The surface this antibody Fv covers on its target, a DUF4154 domain-containing protein from Desulfobacter, is mostly helical. It offers alanine, leucine and aromatic side chains, along with lysines and a neighbouring arginine-rich loop and strand. All structures and outcomes here are computed, so experiments might show something different.

Target: MINKTARAMLVLVFLGLYLMSGQGAAQDSTGRLSVSEYKLRAAYLYNFSKFIRWPESAFESKDAALVIGLLGEDVPMEIGELLNSKRIGSRPIEVRQYRTGESMEDCHLLYLESSRNWMPVLRTLKSSRVITVGDAPSFADDGGAIQLVTIRQRLRFIINLKAPGFTGVELDSRLLSLALEIKK

Starting design: VH: EVQLVESGGGLVQPGGSLRLSCVASGLTVSSSDMSWVRQAPGKGLEWVSAIFSSFSFIYYSDSVKGRFTISRDSSMNTLYLQMDSLRVEDTAVYFCARERSSDGFYVPLNGIFFDYWGQGTLVTVSS VL: QSVVTQPPSVSAAPGQKVTISCSGGSFGDDDVYVSWYQQLPGTAPKLLIYDNNKRPSGIPDRFSGSKSGTSATLDITGLQTGDEADYYCGTSEGSNGEYVFGGGTKLTVL

In silico complex, binder last:
């Protein structure tokens, strides 16, 4: 059986062999998520969207979309399609994919996958309205709002209430009770 | 009143196929999280497969992965389990069950439990 | 691979209390929840306890559950001959969406 720790070690071994071979070094063995892992993250982004209440000033109108941002053009297209099919009450969800270097301040929730260049993105976000979600081990400690954590093969999360993205939002107590840790 | 009624069990040779059905009343299969659970004669309960409603996530135990397919038909309010490449060790009573969670998450983190069960249908795989 | 362990059998006399144990490596986490099921001979399982200690409607209060450390327990007081059954604990283990049952405990009422 290969657990999360053994898979991480297998990725490191393949990265070593990968550097020797050349082609595909950035794509296959760099720790990118599988399609099924992306689908689980999409479900969690939707879960977070259900339990976070943004102020009305975060939207241009009552019908304006809740915008979920994804970092990377190579995120499978079906992930955006799954999220775009959902609504929060009457409010539609809109998914936007961003390249490194684009402004990302026009989304409400932004997913920063650990295999991507997420730290510079996190550093440039000064808007209190962008709630960041990431799965790097240091994400919350580095100022991210919600850190995804895999424990015993299950996806969990840590909430950093000091993150500027939570300014002016209300978090449902059920979301807070499910967190592994709440950083104040 | 919630009822779940399984059918489609029977005697089949190794390598054969069967399709199990679970017809629901009092709940809507397409908006419910549903599982198949089996019990070999004289043995304990073994979770087999689940389908989650909103995102249609599908999970299988390792013992059946690649051989069994869970699906549903909203017009018939029915859950299915297609079992291919059957083995003697697949011999069991197969139950369908509704899965619930107290946390309200899609693909729940905590508090998964099965609050409604069918009566089961017996699958016997024997040469 | 997740392992949830139960004793294979327990017994007690009518009117007595019996405790059925269930242990798992993840049970020490505050956000891991255990459920319990009763299976009378020849019948489908029936939910007795969810979220460690909550009873669904229709389950009498002589059935109670708890979780502490790496162990969960089902207590049955006022034991009746009709309580003779197999009892299973269960929890979500492994990847999200997966579930594991304990091996089951046969309760004999002497």
């Amino acid at each position: 059986m290969i657990n999360k720790t053994a898979r991480a070690m297998l990725v490191l071994v393949f990265l070593g062999l990968y550097l020797m071979s050349g082609q595909g070094a950035a794509q296959d063995s760099t720790g990118r998520l599988s399609v099924s892992e992306y689908k689980l993250r999409a479900a969690y982004l939707y879960n977070f969207s259900k339990f976070i209440r943004w102020p009305e000033s975060a939207f241009e109108s009552k019908d304006a979309a809740l915008v979920i941002g994804l970092l990377g053009e190579d995120v499978p297209m079906e992930i955006g399609e799954l999220l775009n099919s959902k609504r929060i009450g009457s409010r539609p969800i809109e998914v936007r994919q961003y390249r490194t270097g684009e402004s990302m301040e026009d989304c409400h929730l932004l997913y920063l996958e650990s295999s991507r260049n997420w730290m510079p993105v996190l550093r440039t976000l000064k808007s209190s309205r962008v709630i960041t979600v990431g799965d790097a081990p240091s994400f919350a400690d580095d100022g991210g709002a919600i850190q995804l954590v895999t424990i015993r093969q299950r996806l969990r999360f840590i909430i950093n209430l000091k993150a500027p993205g939570f300014t002016g939002v209300e978090l449902d107590s059920r979301l807070l009770s499910l967190a592994l840790e709440i950083k104040k | 009143e919630v009822q779940l009624v399984e059918s489609g069990g029977g005697l089949v040779q190794p390598g054969g196929s069967l399709r199990l059905s679970c017809v629901a009343s009092g709940l809507t299969v397409s908006s419910s999280d549903m599982s198949w659970v089996r019990q070999a004669p004289g043995k304990g309960l073994e979770w087999v497969s689940a389908i989650f409603s909103s995102f249609s996530f599908i999970y299988y135990s390792d013992s059946v992965k690649g051989r069994f397919t869970i699906s549903r038909d909203s017009s018939m309010n029915t859950l299915y389990l297609q079992m291919d490449s059957l083995r003697v060790e697949d011999t069991a009573v197969y139950f369908c069950a509704r899965e619930r969670s107290s946390d309200g998450f899609y693909v729940p983190l905590n508090g998964i439990f099965f609050d409604y069960w069918g009566q089961g249908t017996l699958v016997t795989v024997s040469s | 691979q997740s392992v949830v362990t139960q004793p294979p059998s327990v017994s007690a006399a009518p009117g007595q209390k019996v405790t059925i144990s269930c242990s798992g490596g993840s049970f020490g986490d505050d956000d891991v929840y255990v459920s319990w099921y009763q299976q009378l001979p020849g019948t489908a399982p029936k939910l007795l306890i969810y979220d460690n200690n909550k009873r669904p409607s229709g389950i009498p209060d002589r059935f109670s559950g708890s979780k502490s450390g790496t162990s969960a327990t089902l207590d049955i007081t006022g034991l009746q001959t009709g309580d003779e059954a197999d009892y299973y604990c269960g929890t979500s283990e492994g990847s999200n969406g997966e579930y594991v049952f304990g091996g089951g405990t046969k309760l004999t009422v002497l």

Binder residues are marked HC (heavy chain) or LC (light chain), and unmarked residues belong to the target. Numbering is sequential along each chain. Each variant is made from, and compared with, the parent, meaning the best design so far.

## Variant 1

Problem: Is the binder worse after HC F55Y and LC D31W?

Solution: Yes, it is predicted to bind far worse. In the parent, HC F55 in CDR-H2 lies against A42, A43, Y46, L82 and K86, while LC D31 in CDR-L1 forms a salt bridge with R156. The variant cannot be placed reliably. Adding a hydroxyl to a largely nonpolar patch or removing the negative charge could each be responsible.

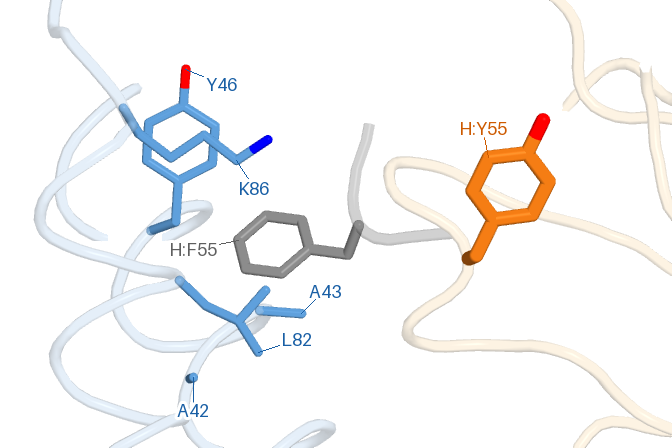
HC F55Y overlaid on the parent's pose near A42, A43, Y46, L82 and K86, with the old side chain gray, the new one orange and target residues blue. Only one of the repeated predictions is pictured each time, with dashes for its possible hydrogen bonds; a bond that most other predictions lack is treated as absent in the text.

## Variant 2

Problem: Would HC F55D with HC F105N make a stronger or weaker candidate?

Solution: Much weaker, by prediction. The parent's HC F105, in CDR-H3, nestles among Y44, N47, F51, F157 and L178. This ring and that of HC F55 both give way to small polar groups, and no dependable pose emerges. Lost hydrophobic contact is the likely cause, though the effects cannot be separated.

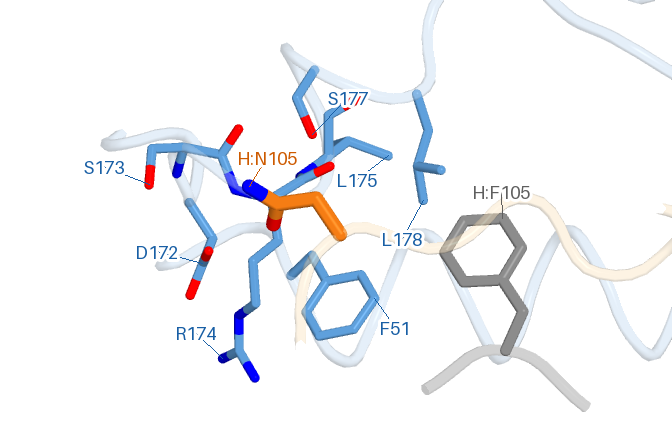
HC F105N overlaid on the parent's pose, with target residues including F51, L175 and L178.

## Variant 3

Problem: Does HC V107G make the association less stable?

Solution: Yes, the modelled association is less stable. The CDR-H3 valine rests on L40, and with glycine the binding geometry is uncertain. Glycine removes the nonpolar side chain and may also loosen the loop.

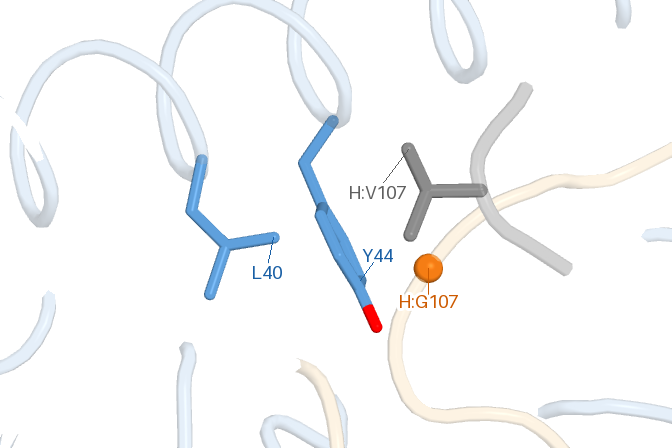
HC V107G beside L40 and Y44.

## Variant 4

Problem: Does the binder fare worse with HC S54L and HC D103N?

Solution: No, it is predicted to bind better. In CDR-H2, a backbone hydrogen bond from HC S54 to K86 gives way to leucine packing against A43 and Y46. In CDR-H3, HC N103 touches L178 as the aspartate does. Elsewhere, LC S95 gains a backbone hydrogen bond with Q153, and HC F55 loses contact with Y46. The leucine's nonpolar packing plausibly helps, but neither replacement is tested alone. Both carry forward into the new parent.

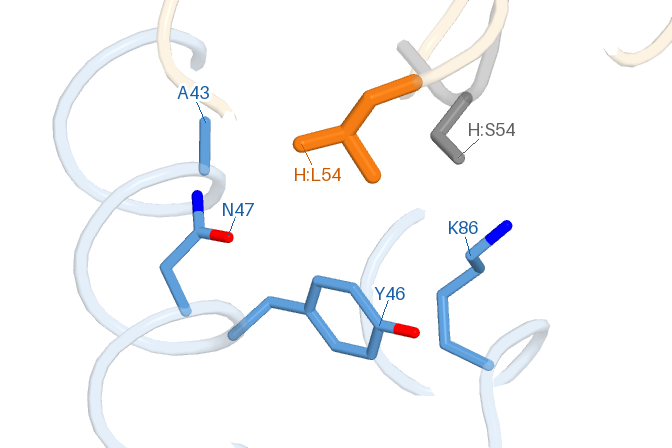
HC S54L near A43, Y46, N47 and K86, with the old binder overlaid on the new pose.

## Variant 5

Problem: Would HC L54F strengthen or weaken binding?

Solution: It greatly weakens predicted binding. Leucine fits against A43 and Y46, whereas the phenylalanine variant finds no convincing placement. The larger, rigid ring may crowd the helix.

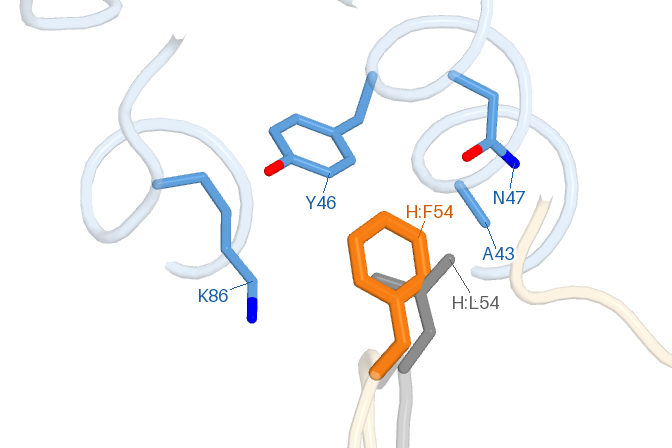
HC L54F near A43, Y46, N47 and K86.

## Variant 6

Problem: Do HC F105N and LC V32I destabilize the association?

Solution: Yes, computed stability falls sharply. In this parent, HC F105 contacts Y44, N47, F48, F51, F157, L175 and L178, while LC V32 in CDR-L1 only grazes R154. The variant's contacts are unresolved. Asparagine seems a poor match for so hydrophobic a pocket, although the LC replacement may contribute.

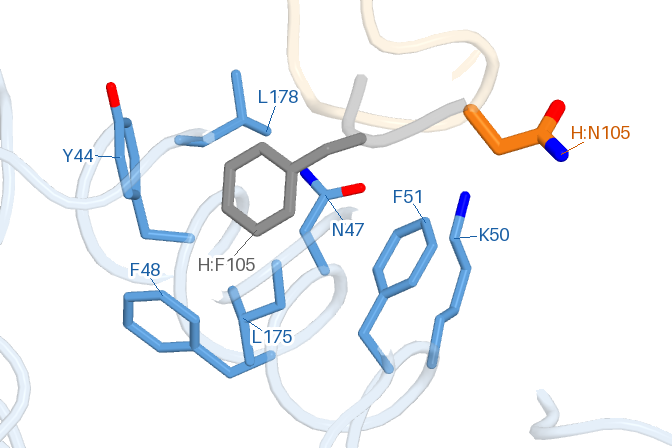
HC F105N overlaid on the parent's pose near Y44, F48, F51, L175 and L178.

## Variant 7

Problem: Is the binder worse after HC N103M?

Solution: No, it is expected to bind about the same, and the parent keeps asparagine. Both side chains lean on L178, suggesting that this contact tolerates different chemistries.

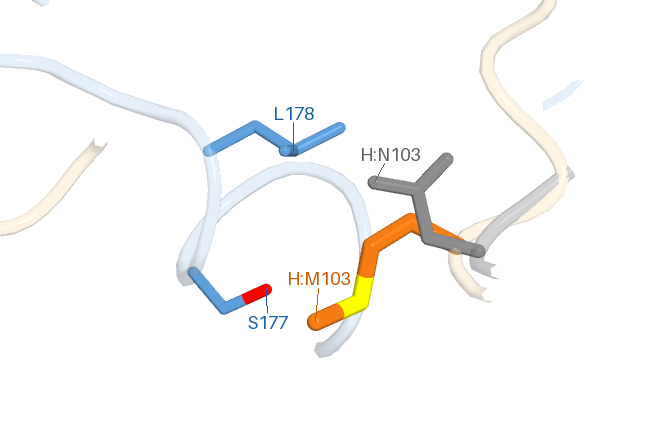
HC N103M beside S177 and L178.

## Variant 8

Problem: Would HC F105L with LC Y33W be a stronger or weaker candidate?

Solution: Far weaker, the prediction suggests. Leucine keeps N47, F51 and L178 but loses Y44, F48, F157 and L175. The binder shifts, and the HC G104 backbone loses its hydrogen bond to K50. LC position 33, in CDR-L1, makes no consistent target contact with either residue. Leucine probably underfills the pocket, though an indirect effect of the tryptophan remains possible.

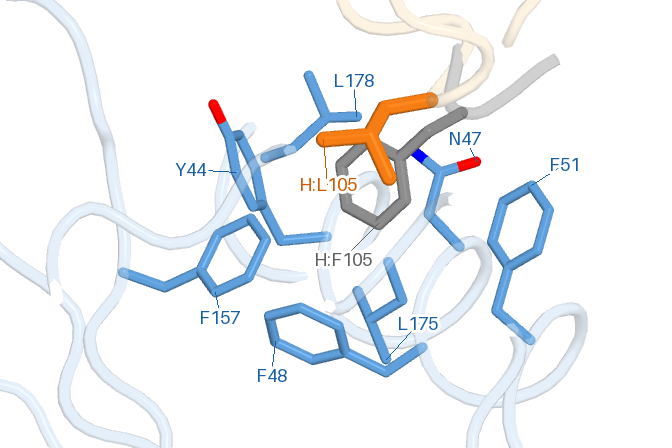
HC F105L among Y44, N47, F48, F51, F157, L175 and L178.

## Variant 9

Problem: Is the complex less stable with HC F55V and LC S92A?

Solution: Yes, it is predicted to be much less stable. The parent's HC F55 contacts K39, A42, A43, L82 and K86, and LC S92 in CDR-L3 hydrogen-bonds to R154 through its backbone. The variant has no trustworthy pose. Alanine could in principle keep a backbone bond, so valine's shorter reach is the likelier, though unproven, cause.

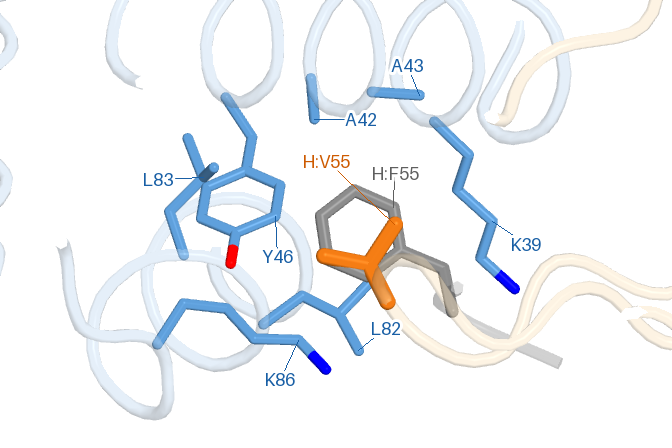
HC F55V near K39, A42, A43, L82 and K86.

## Variant 10

Problem: Does HC L109P give a worse binder than the parent?

Solution: No, predicted binding is far better. In the parent this CDR-H3 leucine has no persistent target contact, and proline only brushes R154, so direct contact explains little. The pose moves, however. The HC F105 backbone gains a hydrogen bond to N47, and HC Y106 gains packing against R154 and a hydrogen bond to R156. Lost are the LC D29 salt bridge to R152 and the hydrogen bonds from HC G104 to K50 and LC S95 to Q153. Proline restricts the backbone and may hold the loop in a better-fitting shape. This variant becomes the parent.

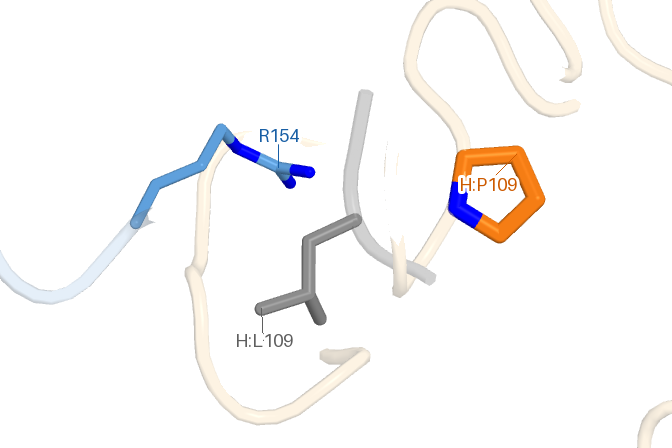
HC L109P beside R154.

## Variant 11

Problem: Would HC Y59W and HC P108A make the candidate stronger or weaker?

Solution: Much weaker, as modelled. HC Y59 in CDR-H2 does not steadily engage the target, while HC P108 in CDR-H3 meets R154 through packing and a backbone hydrogen bond. The variant's placement is unclear. Alanine may relax the loop, or the bulky tryptophan may disturb its neighbours.

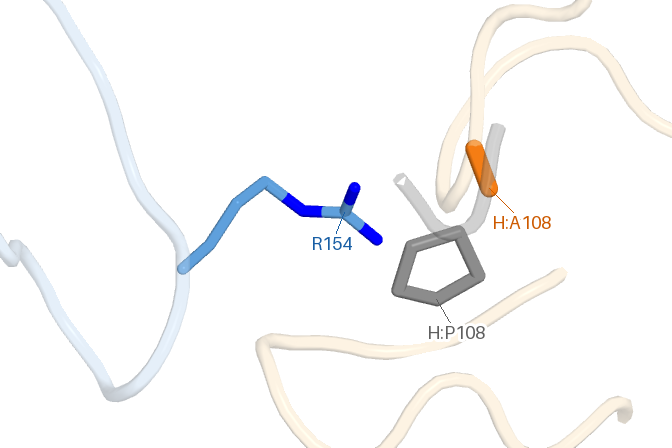
HC P108A overlaid on the parent's pose beside R154.

## Variant 12

Problem: Do HC F55W and HC G104E make the association less stable?

Solution: Yes, predicted stability drops steeply. HC F55 now sits among A42, A43, L82, L83 and K86, and HC G104 in CDR-H3 lightly touches N47. No reliable arrangement emerges for the variant. Tryptophan may be too large, and glutamate adds bulk and charge where there may be little room.

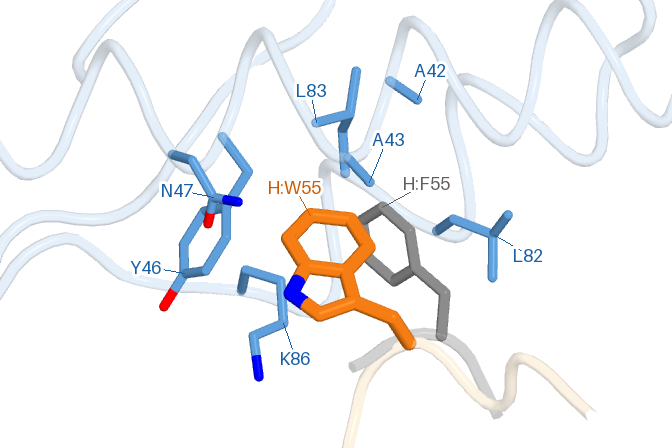
HC F55W overlaid on the parent's pose near A42, A43, L82, L83 and K86.

## Variant 13

Problem: Is the binder worse after HC F55Y alone?

Solution: Yes, it is computed to bind far worse. Tyrosine keeps A43 and L82 and adds Y46, but loses A42, L83, K86 and the backbone hydrogen bond to K39. As the binder repositions, LC D29 regains its salt bridge with R152 and HC N103 leaves L178. Only a hydroxyl is added, so this site appears to demand a closely fitting nonpolar ring.

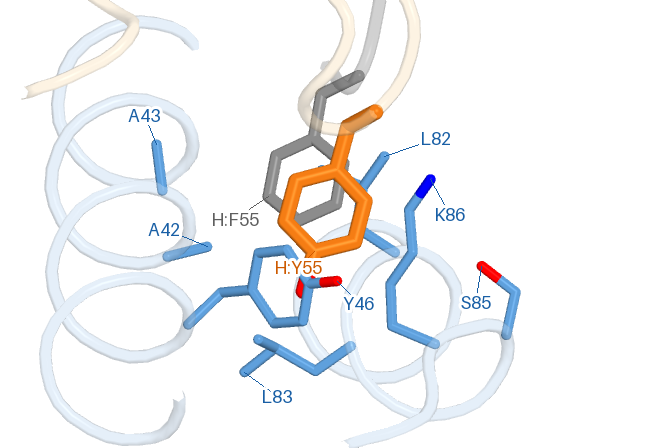
HC F55Y near A42, A43, Y46, L82, L83 and K86.

## Variant 14

Problem: Would HC F57Y be a stronger or weaker candidate?

Solution: Weaker, according to the prediction. This CDR-H2 phenylalanine lies against K39, L40 and A43. Tyrosine hydrogen-bonds to the backbone of K39 and L40 but keeps its packing only with K39, and HC F55 loses L83. The new bonds apparently fail to repay the lost nonpolar contact.

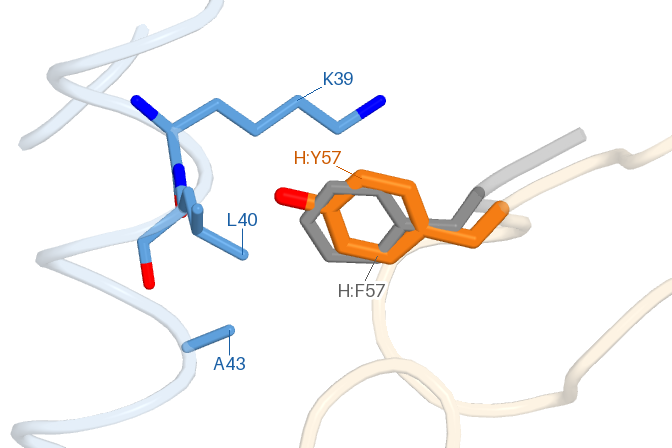
HC F57Y beside K39, L40 and A43.

## The best design

Variant 10 is best overall. It carries HC S54L, HC D103N and HC L109P and is predicted to bind far better than the start, with a confidently modelled interface.

Final design: VH: EVQLVESGGGLVQPGGSLRLSCVASGLTVSSSDMSWVRQAPGKGLEWVSAIFSLFSFIYYSDSVKGRFTISRDSSMNTLYLQMDSLRVEDTAVYFCARERSSNGFYVPPNGIFFDYWGQGTLVTVSS VL: QSVVTQPPSVSAAPGQKVTISCSGGSFGDDDVYVSWYQQLPGTAPKLLIYDNNKRPSGIPDRFSGSKSGTSATLDITGLQTGDEADYYCGTSEGSNGEYVFGGGTKLTVL

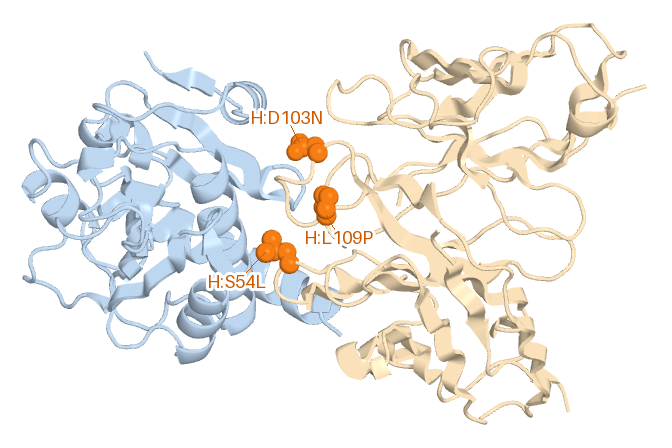
The final complex, with the target pale blue, the binder pale orange and side chains that differ from the start as orange spheres.

## What this target wants

The predictions favor closely fitted nonpolar side chains against the helices. Phenylalanine is preferred at HC 55 between A42, A43, L82 and L83, at HC 57 against K39, L40 and A43, and at HC 105 in the pocket around F48, F51 and L175, although HC 105 is never changed alone. Leucine suits HC 54 and valine suits HC 107, while HC 103 accepts asparagine or methionine.

They also favor proline at HC 109, next to HC P108, probably to shape CDR-H3. Polar partners serve the target's loop and strand: HC Y106 and LC D31 meet R156, HC N110 and the HC P108 backbone meet R154, and LC S95 meets Q153.

The predictions argue against tyrosine at HC 55 or HC 57, phenylalanine at HC 54 and glycine at HC 107. Paired replacements also suggest avoiding smaller or polar residues at HC 55 and HC 105, and tryptophan at HC 55.